A nanobody against FAD assembly factor SdhE

The target was FAD assembly factor SdhE.

Target sequence: MAEAETGLDARRKRLIFRAWHRGTRETDLILGRFADAHVAEFSDADMADFERLLDVPDPDIFVWVTGAGPVPKEDVSPVVERLIAFHHQVR

Starting nanobody, numbered sequentially along its chain: QWQLVESGGGLVQAGGSLRLSCTASGFTLSEYTNGWYRQTAGNEREWVAFIYDGGKTNYADSVKGRFTISRDNAKNTVYLQMNSLKPEDTAVYYCATIDFRDGISESWGQGTPVTVSS

The predicted pose of the binder on its target:
Amino acid sequence: MAEAETGLDARRKRLIFRAWHRGTRETDLILGRFADAHVAEFSDADMADFERLLDVPDPDIFVWVTGAGPVPKEDVSPVVERLIAFHHQVR
Amino acid sequence: QWQLVESGGGLVQAGGSLRLSCTASGFTLSEYTNGWYRQTAGNEREWVAFIYDGGKTNYADSVKGRFTISRDNAKNTVYLQMNSLKPEDTAVYYCATIDFRDGISESWGQGTPVTVSS
């Protein structure tokens, strides 16, 4: 069987998979592209923050990332801030 | 060139209804997320409703149950049906198209004013 992925542990591979399999193209692109770019370098704290983010309903994530509404205090994290910045630096 | 043109705004009494239209030219609306925003004087633009390219919808809590976003692909037009209007709904309403392919980019219409009298 071909070696499909090297250099990434199972936790990181699962995070990338979850990020790409959200159920709308928009949310797949929002989370999946960010995960592809950053999950390999996440600290354990970043991975925990991202796992919590992946449990947020997709409509809320969409609203935060587009700037349509604010991130609630309880959902703020360095990873959420990086996600938002990631999508606004390519305007 | 991409253009979005809103229409259907006007003056209406509280409890009344309006239907806003937004027609696109230069691109196919259904390939993107489409939305409505509104803006009152002195405030930032706020989102009202989105329709995703797959047809799913999302609404701001303040309009949920009163407003409906829909799309007619044959006319390249997105609609906002606004029912049970309140004076608080008074704003300029903007149509937007949101592209996620290379970061987030938005295309906006010029806006259509809606006034809801008490």

All structures and binding outcomes described here were predicted by computer, and none was measured.

With E31L/E106A, the first candidate was predicted to bind less readily than the starting design, which remained the reference. The binder's E31, in CDR1, had made a backbone hydrogen bond to target R25, while its E106, in CDR3, had only grazed target T66. The candidate could not be placed reliably on the target, so its contacts offered no explanation.

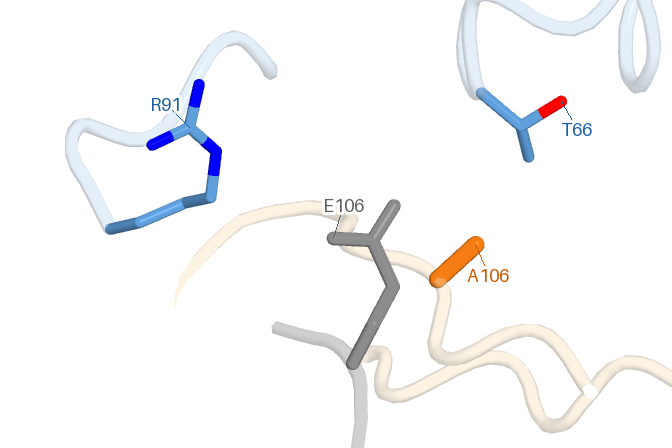
E106A beside target T66 and R91, with the old side chain in gray, the new one in orange and target residues in blue. These views use one predicted model apiece and draw its polar contacts as dashes; the discussion ignores those that don't recur across predictions.

The Y52F/F100V candidate was expected to bind more strongly and became the reference. In CDR2, Y52 had rested on target E26 and F62, whereas F52 lay against P59 and F62. In CDR3, V100 kept the contacts of F100 with target E26, I30 and F62 and exchanged T66 for L29. A compact side chain may have suited this largely nonpolar helical patch, though either mutation could have supplied the gain.

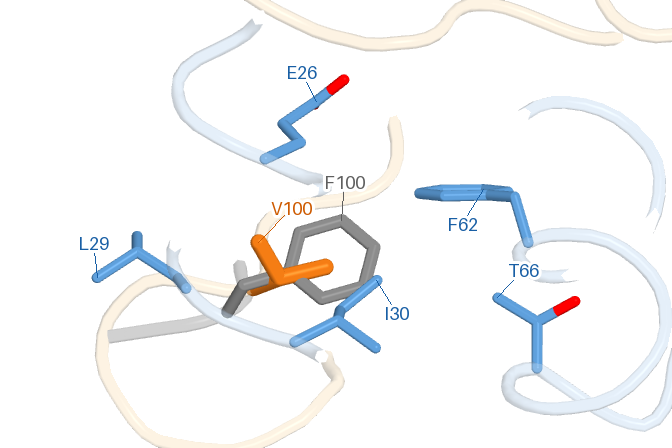
F100V among target E26, L29, I30, F62 and T66.

When F52L/R101L was applied, modelled binding strengthened, and both mutations were carried forward. L52 reached target D58 as well as P59 and F62, and the binder's D53 gained a hydrogen bond to the backbone of target E26. L101 preserved a backbone hydrogen bond to target R33 while removing a positive charge near target R25. Better fit and reduced repulsion were both plausible causes.

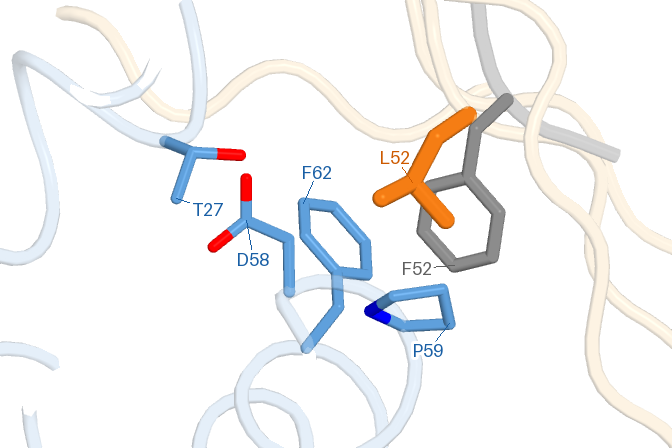
F52L beside target T27, D58, P59 and F62.

In predicted binding, L52F/I104P was far inferior to the reference. The binder's I104 had packed against target V65 and H87 and formed a backbone-to-backbone hydrogen bond with H87. Proline, which has no amide hydrogen to donate, held no stable contact there. F52 also lost target D58, and the binder's T33 and D53 each lost a hydrogen bond to target E26, so the damage may have had several sources.

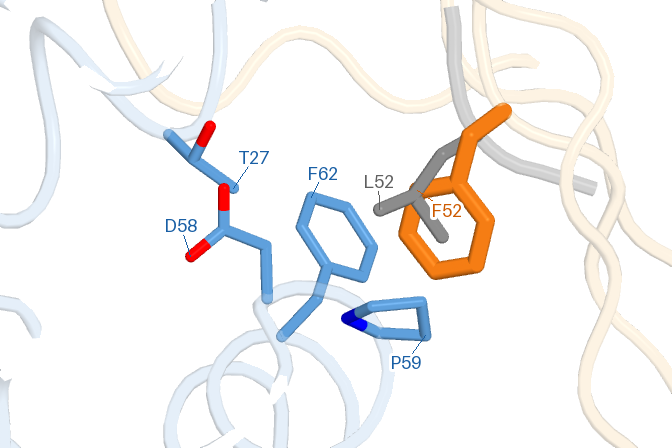
L52F beside target T27, D58, P59 and F62.

The computed binding of I104H/E106Y fell far short of the reference. H104 hydrogen-bonded to the backbone of target V65 and H87, but the direct link between the two backbones disappeared, and Y106 merely brushed target T66. The binder's I98 lost its packing against target F62, and its V100 lost target E26 and L29. The new polar contacts apparently did not repay these losses.

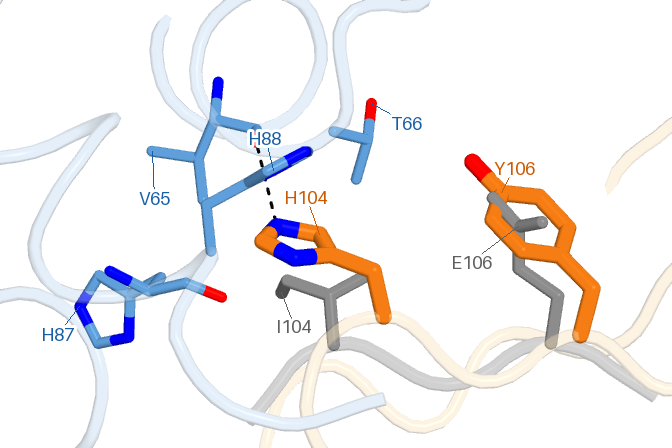
I104H/E106Y near target V65, T66, H87 and H88.

Carrying E31H/L52F, the binder was predicted to bind less readily. H31 only skimmed target R25, where E31 had made a backbone hydrogen bond. F52 again gave up target D58, and the bond from the binder's D53 to the backbone of target E26 was again missing. The binder's K56 and N58 lost packing against target P59 and V63, respectively, suggesting a less well seated CDR2.

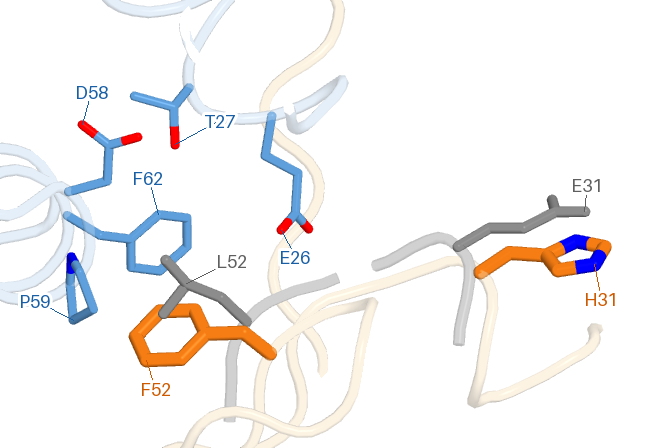
E31H/L52F with target E26, T27, D58, P59 and F62.

The Y32F/D53Y candidate was expected to bind far less strongly. The binder's position 32 made little contact with either side chain. Its D53, however, had hydrogen-bonded to the backbone of target R25 and E26, whereas Y53 leaned on R25 and bonded to E26 only through its own backbone. Carboxylates are good acceptors for backbone amides, and losing this one was a likely cost, despite a new salt bridge from binder K56 to target D58.

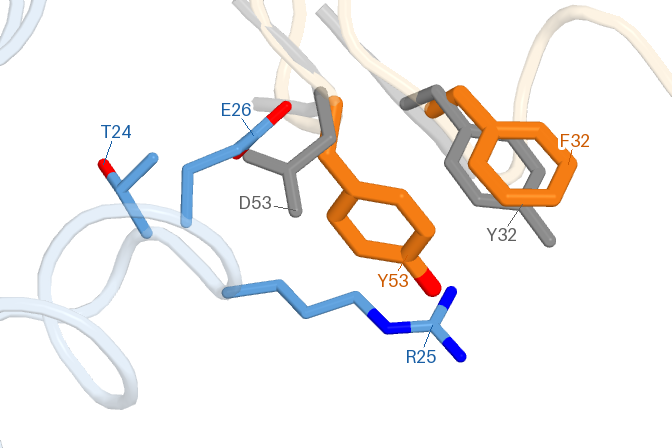
Y32F/D53Y beside target T24, R25 and E26.

When T33V/G103H was introduced, predicted binding weakened. The binder's T33 had hydrogen-bonded to target E26 through both side chain and backbone. Valine, similar in shape but lacking the hydroxyl, simply packed against target E26 and F62. H103, like the glycine before it, hardly engaged the target, which made position 33 the likelier cause.

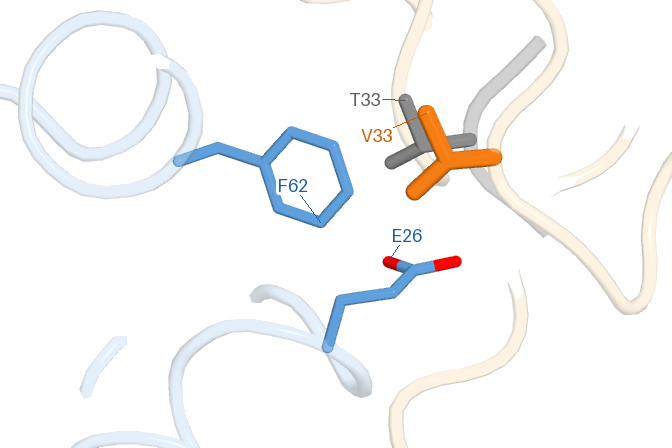
T33V beside target E26 and F62.

In modelled binding, T33V/L101G also left the binder inferior to the reference. V33 again lacked the hydrogen bonds to target E26. G101 retained the backbone bond to target R33, although the binder's V100 lost contact with target F62. Two setbacks sharing T33V suggested that the hydroxyl mattered, without isolating its effect.

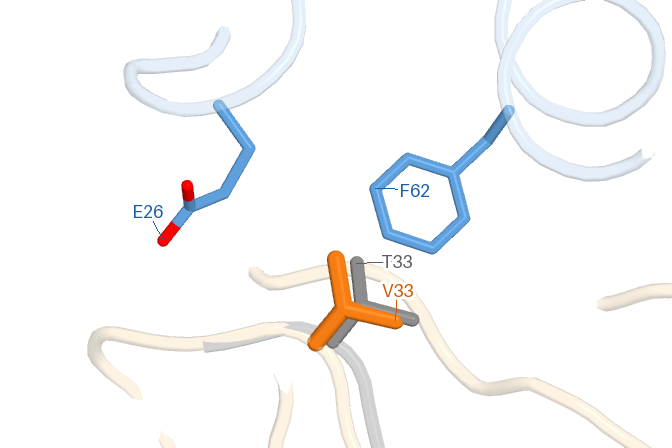
T33V with target E26 and F62.

The predicted binding of L52P/G54F greatly underperformed the reference. The binder's L52 had covered target D58, P59 and F62, and its G54 had lightly touched target T24. No dependable binding arrangement emerged. Adding a proline and replacing a glycine both restrict a backbone, so distortion of CDR2 was one possible reason.

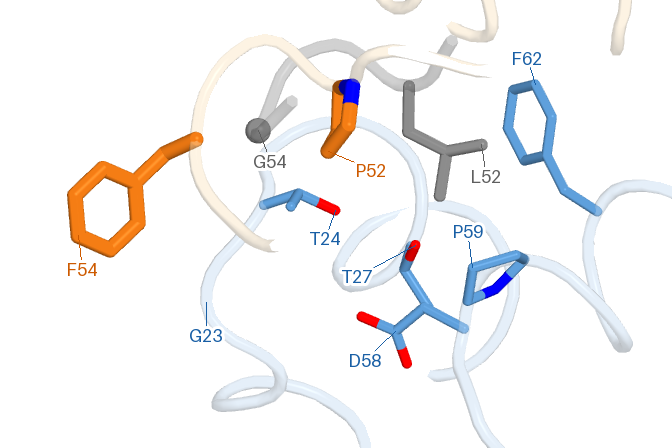
L52P/G54F near target G23, T24, D58, P59 and F62.

With L52F/V100I, the binder was expected to engage the target less readily. I100, although larger than valine, lost target I30 while keeping E26, L29 and F62. As in the earlier returns to phenylalanine, F52 lost target D58, and the binder's D53 lost its bond to the backbone of target E26. This recurrence suggested that leucine helped position its neighbour.

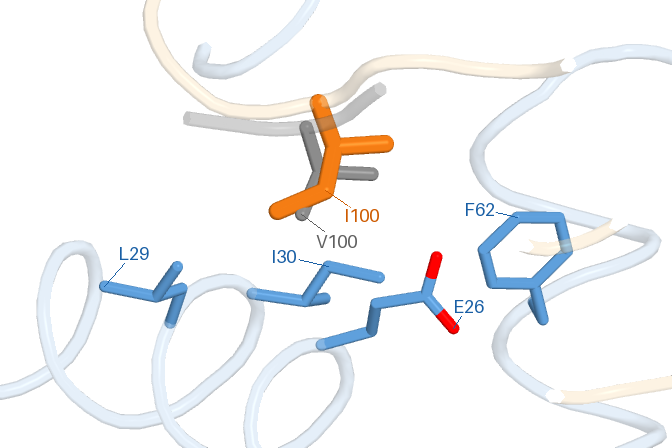
V100I among target E26, L29, I30 and F62.

The L101V/G103Q candidate was predicted to bind about as strongly as the reference and was not adopted. V101 kept the backbone hydrogen bond to target R33, as arginine, leucine and glycine had. Q103 packed against target V90, where glycine had only grazed target H87, but the added contact brought no evident net benefit.

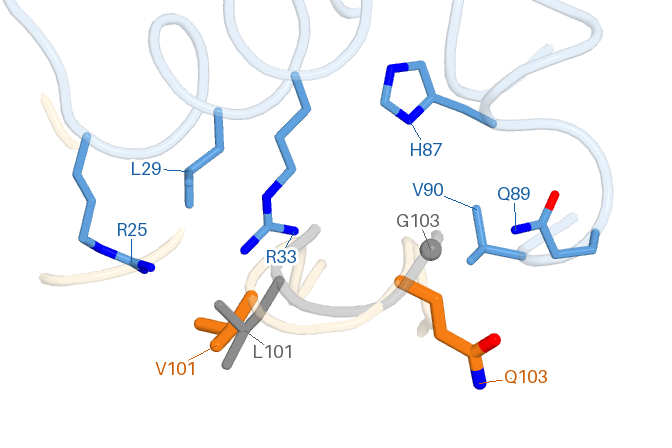
L101V/G103Q near target L29, R33, H87, Q89 and V90.

When G54L/I104E was applied, computed binding weakened sharply, and the candidate's position on the target was too uncertain to assign contacts. Glutamate put a charge where the binder's I104 had packed against target V65 and H87, while leucine replaced the flexible glycine near target T24. Either change could have been responsible.

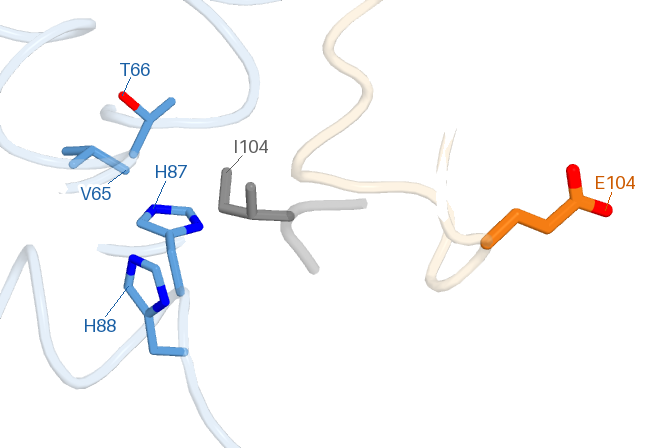
I104E, laid onto the earlier design's pose, beside target V65, T66, H87 and H88.

In expected binding, Y32F/V100R was far inferior to the reference, and it too yielded no trustworthy complex. The binder's Y32 had been peripheral, but its V100 had sat against target E26, L29, I30 and F62. A long, charged arginine was presumably hard to accommodate on this mostly hydrophobic surface, even with a glutamate nearby.

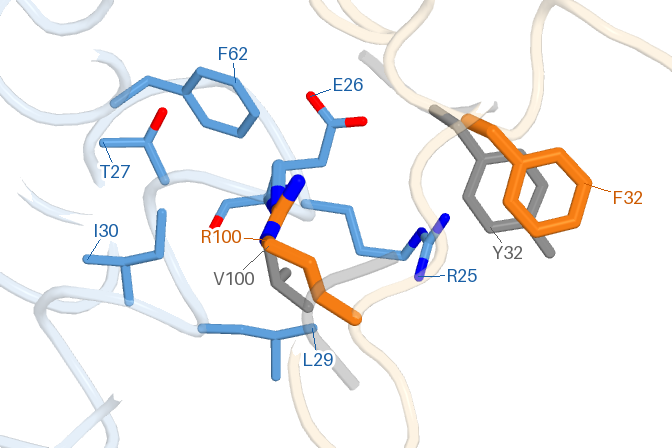
Y32F/V100R with target R25, E26, L29, I30 and F62.

The predicted binding of D53E/D102P outperformed the reference, and this candidate replaced it. E53 kept the hydrogen bonds to the backbone of target R25 and E26, adding packing against R25 and a bond from its own backbone to E26, whose like charge remained close. P102 gave up the aspartate's salt bridge to target R91 and took over the backbone bond to target R33 from the binder's L101, which now packed against target L29 and R33. Longer reach at position 53, a stiffer CDR3, or both may have helped.

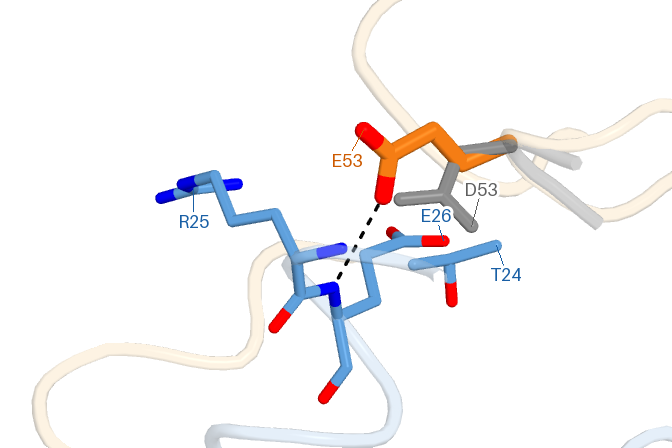
D53E beside target T24, R25 and E26.

With K56L/G103T, the binder was predicted to bind much as before, and the reference stood. L56 lay against target P59 just as lysine had. T103 packed against target H87, H88 and Q89, going well beyond the glycine, but the salt bridge between binder E106 and target R91 was lost. These changes may have offset one another.

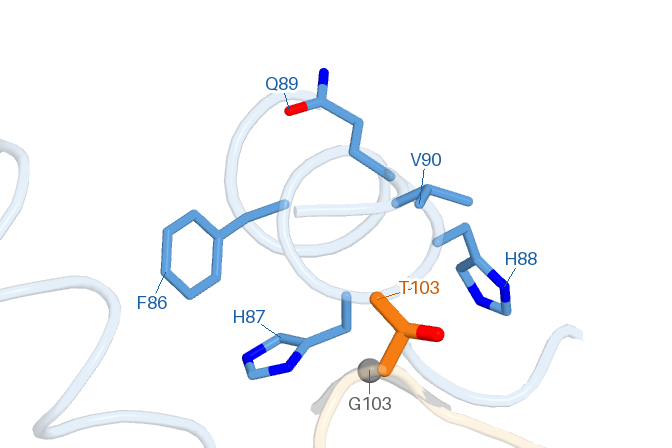
G103T near target F86, H87, H88, Q89 and V90.

The best design overall was the D53E/D102P candidate, which differed from the start by Y52L/D53E/F100V/R101L/D102P. It was predicted to bind far better than the starting nanobody, and its interface was modelled with confidence.

Final sequence: QWQLVESGGGLVQAGGSLRLSCTASGFTLSEYTNGWYRQTAGNEREWVAFILEGGKTNYADSVKGRFTISRDNAKNTVYLQMNSLKPEDTAVYYCATIDVLPGISESWGQGTPVTVSS

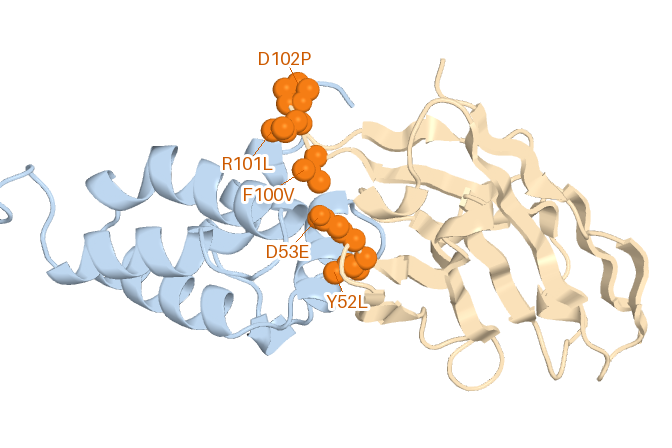
The whole final complex, with the target in pale blue, the binder in pale orange and the side chains that differ from the start as orange spheres.

Because mutations came in pairs, preferences at single positions remained inferences. The predictions favored a nonpolar core around target F62, with leucine at binder position 52 reaching target D58 and P59, and a compact valine at binder position 100 meeting target L29 and I30. The binder's W47, F50, N58 and I98 supported this core but were never varied. At target R25 and E26, the predictions favored hydrogen-bonding partners in the binder: threonine at 33 and a carboxylate at 53, with glutamate in the best design. Further along CDR3 they favored an uncharged residue at 101, accommodated proline at 102 beside target R33, and preferred isoleucine at 104, its backbone paired with target H87. Binder positions 56 and 103 tolerated some change without gain. The binder changes to avoid, on these predictions, were aromatic residues or proline at 52, tyrosine at 53, bulk in place of G54, large or charged residues at 100, loss of the T33 hydroxyl, and the replacements tried for E31 and I104.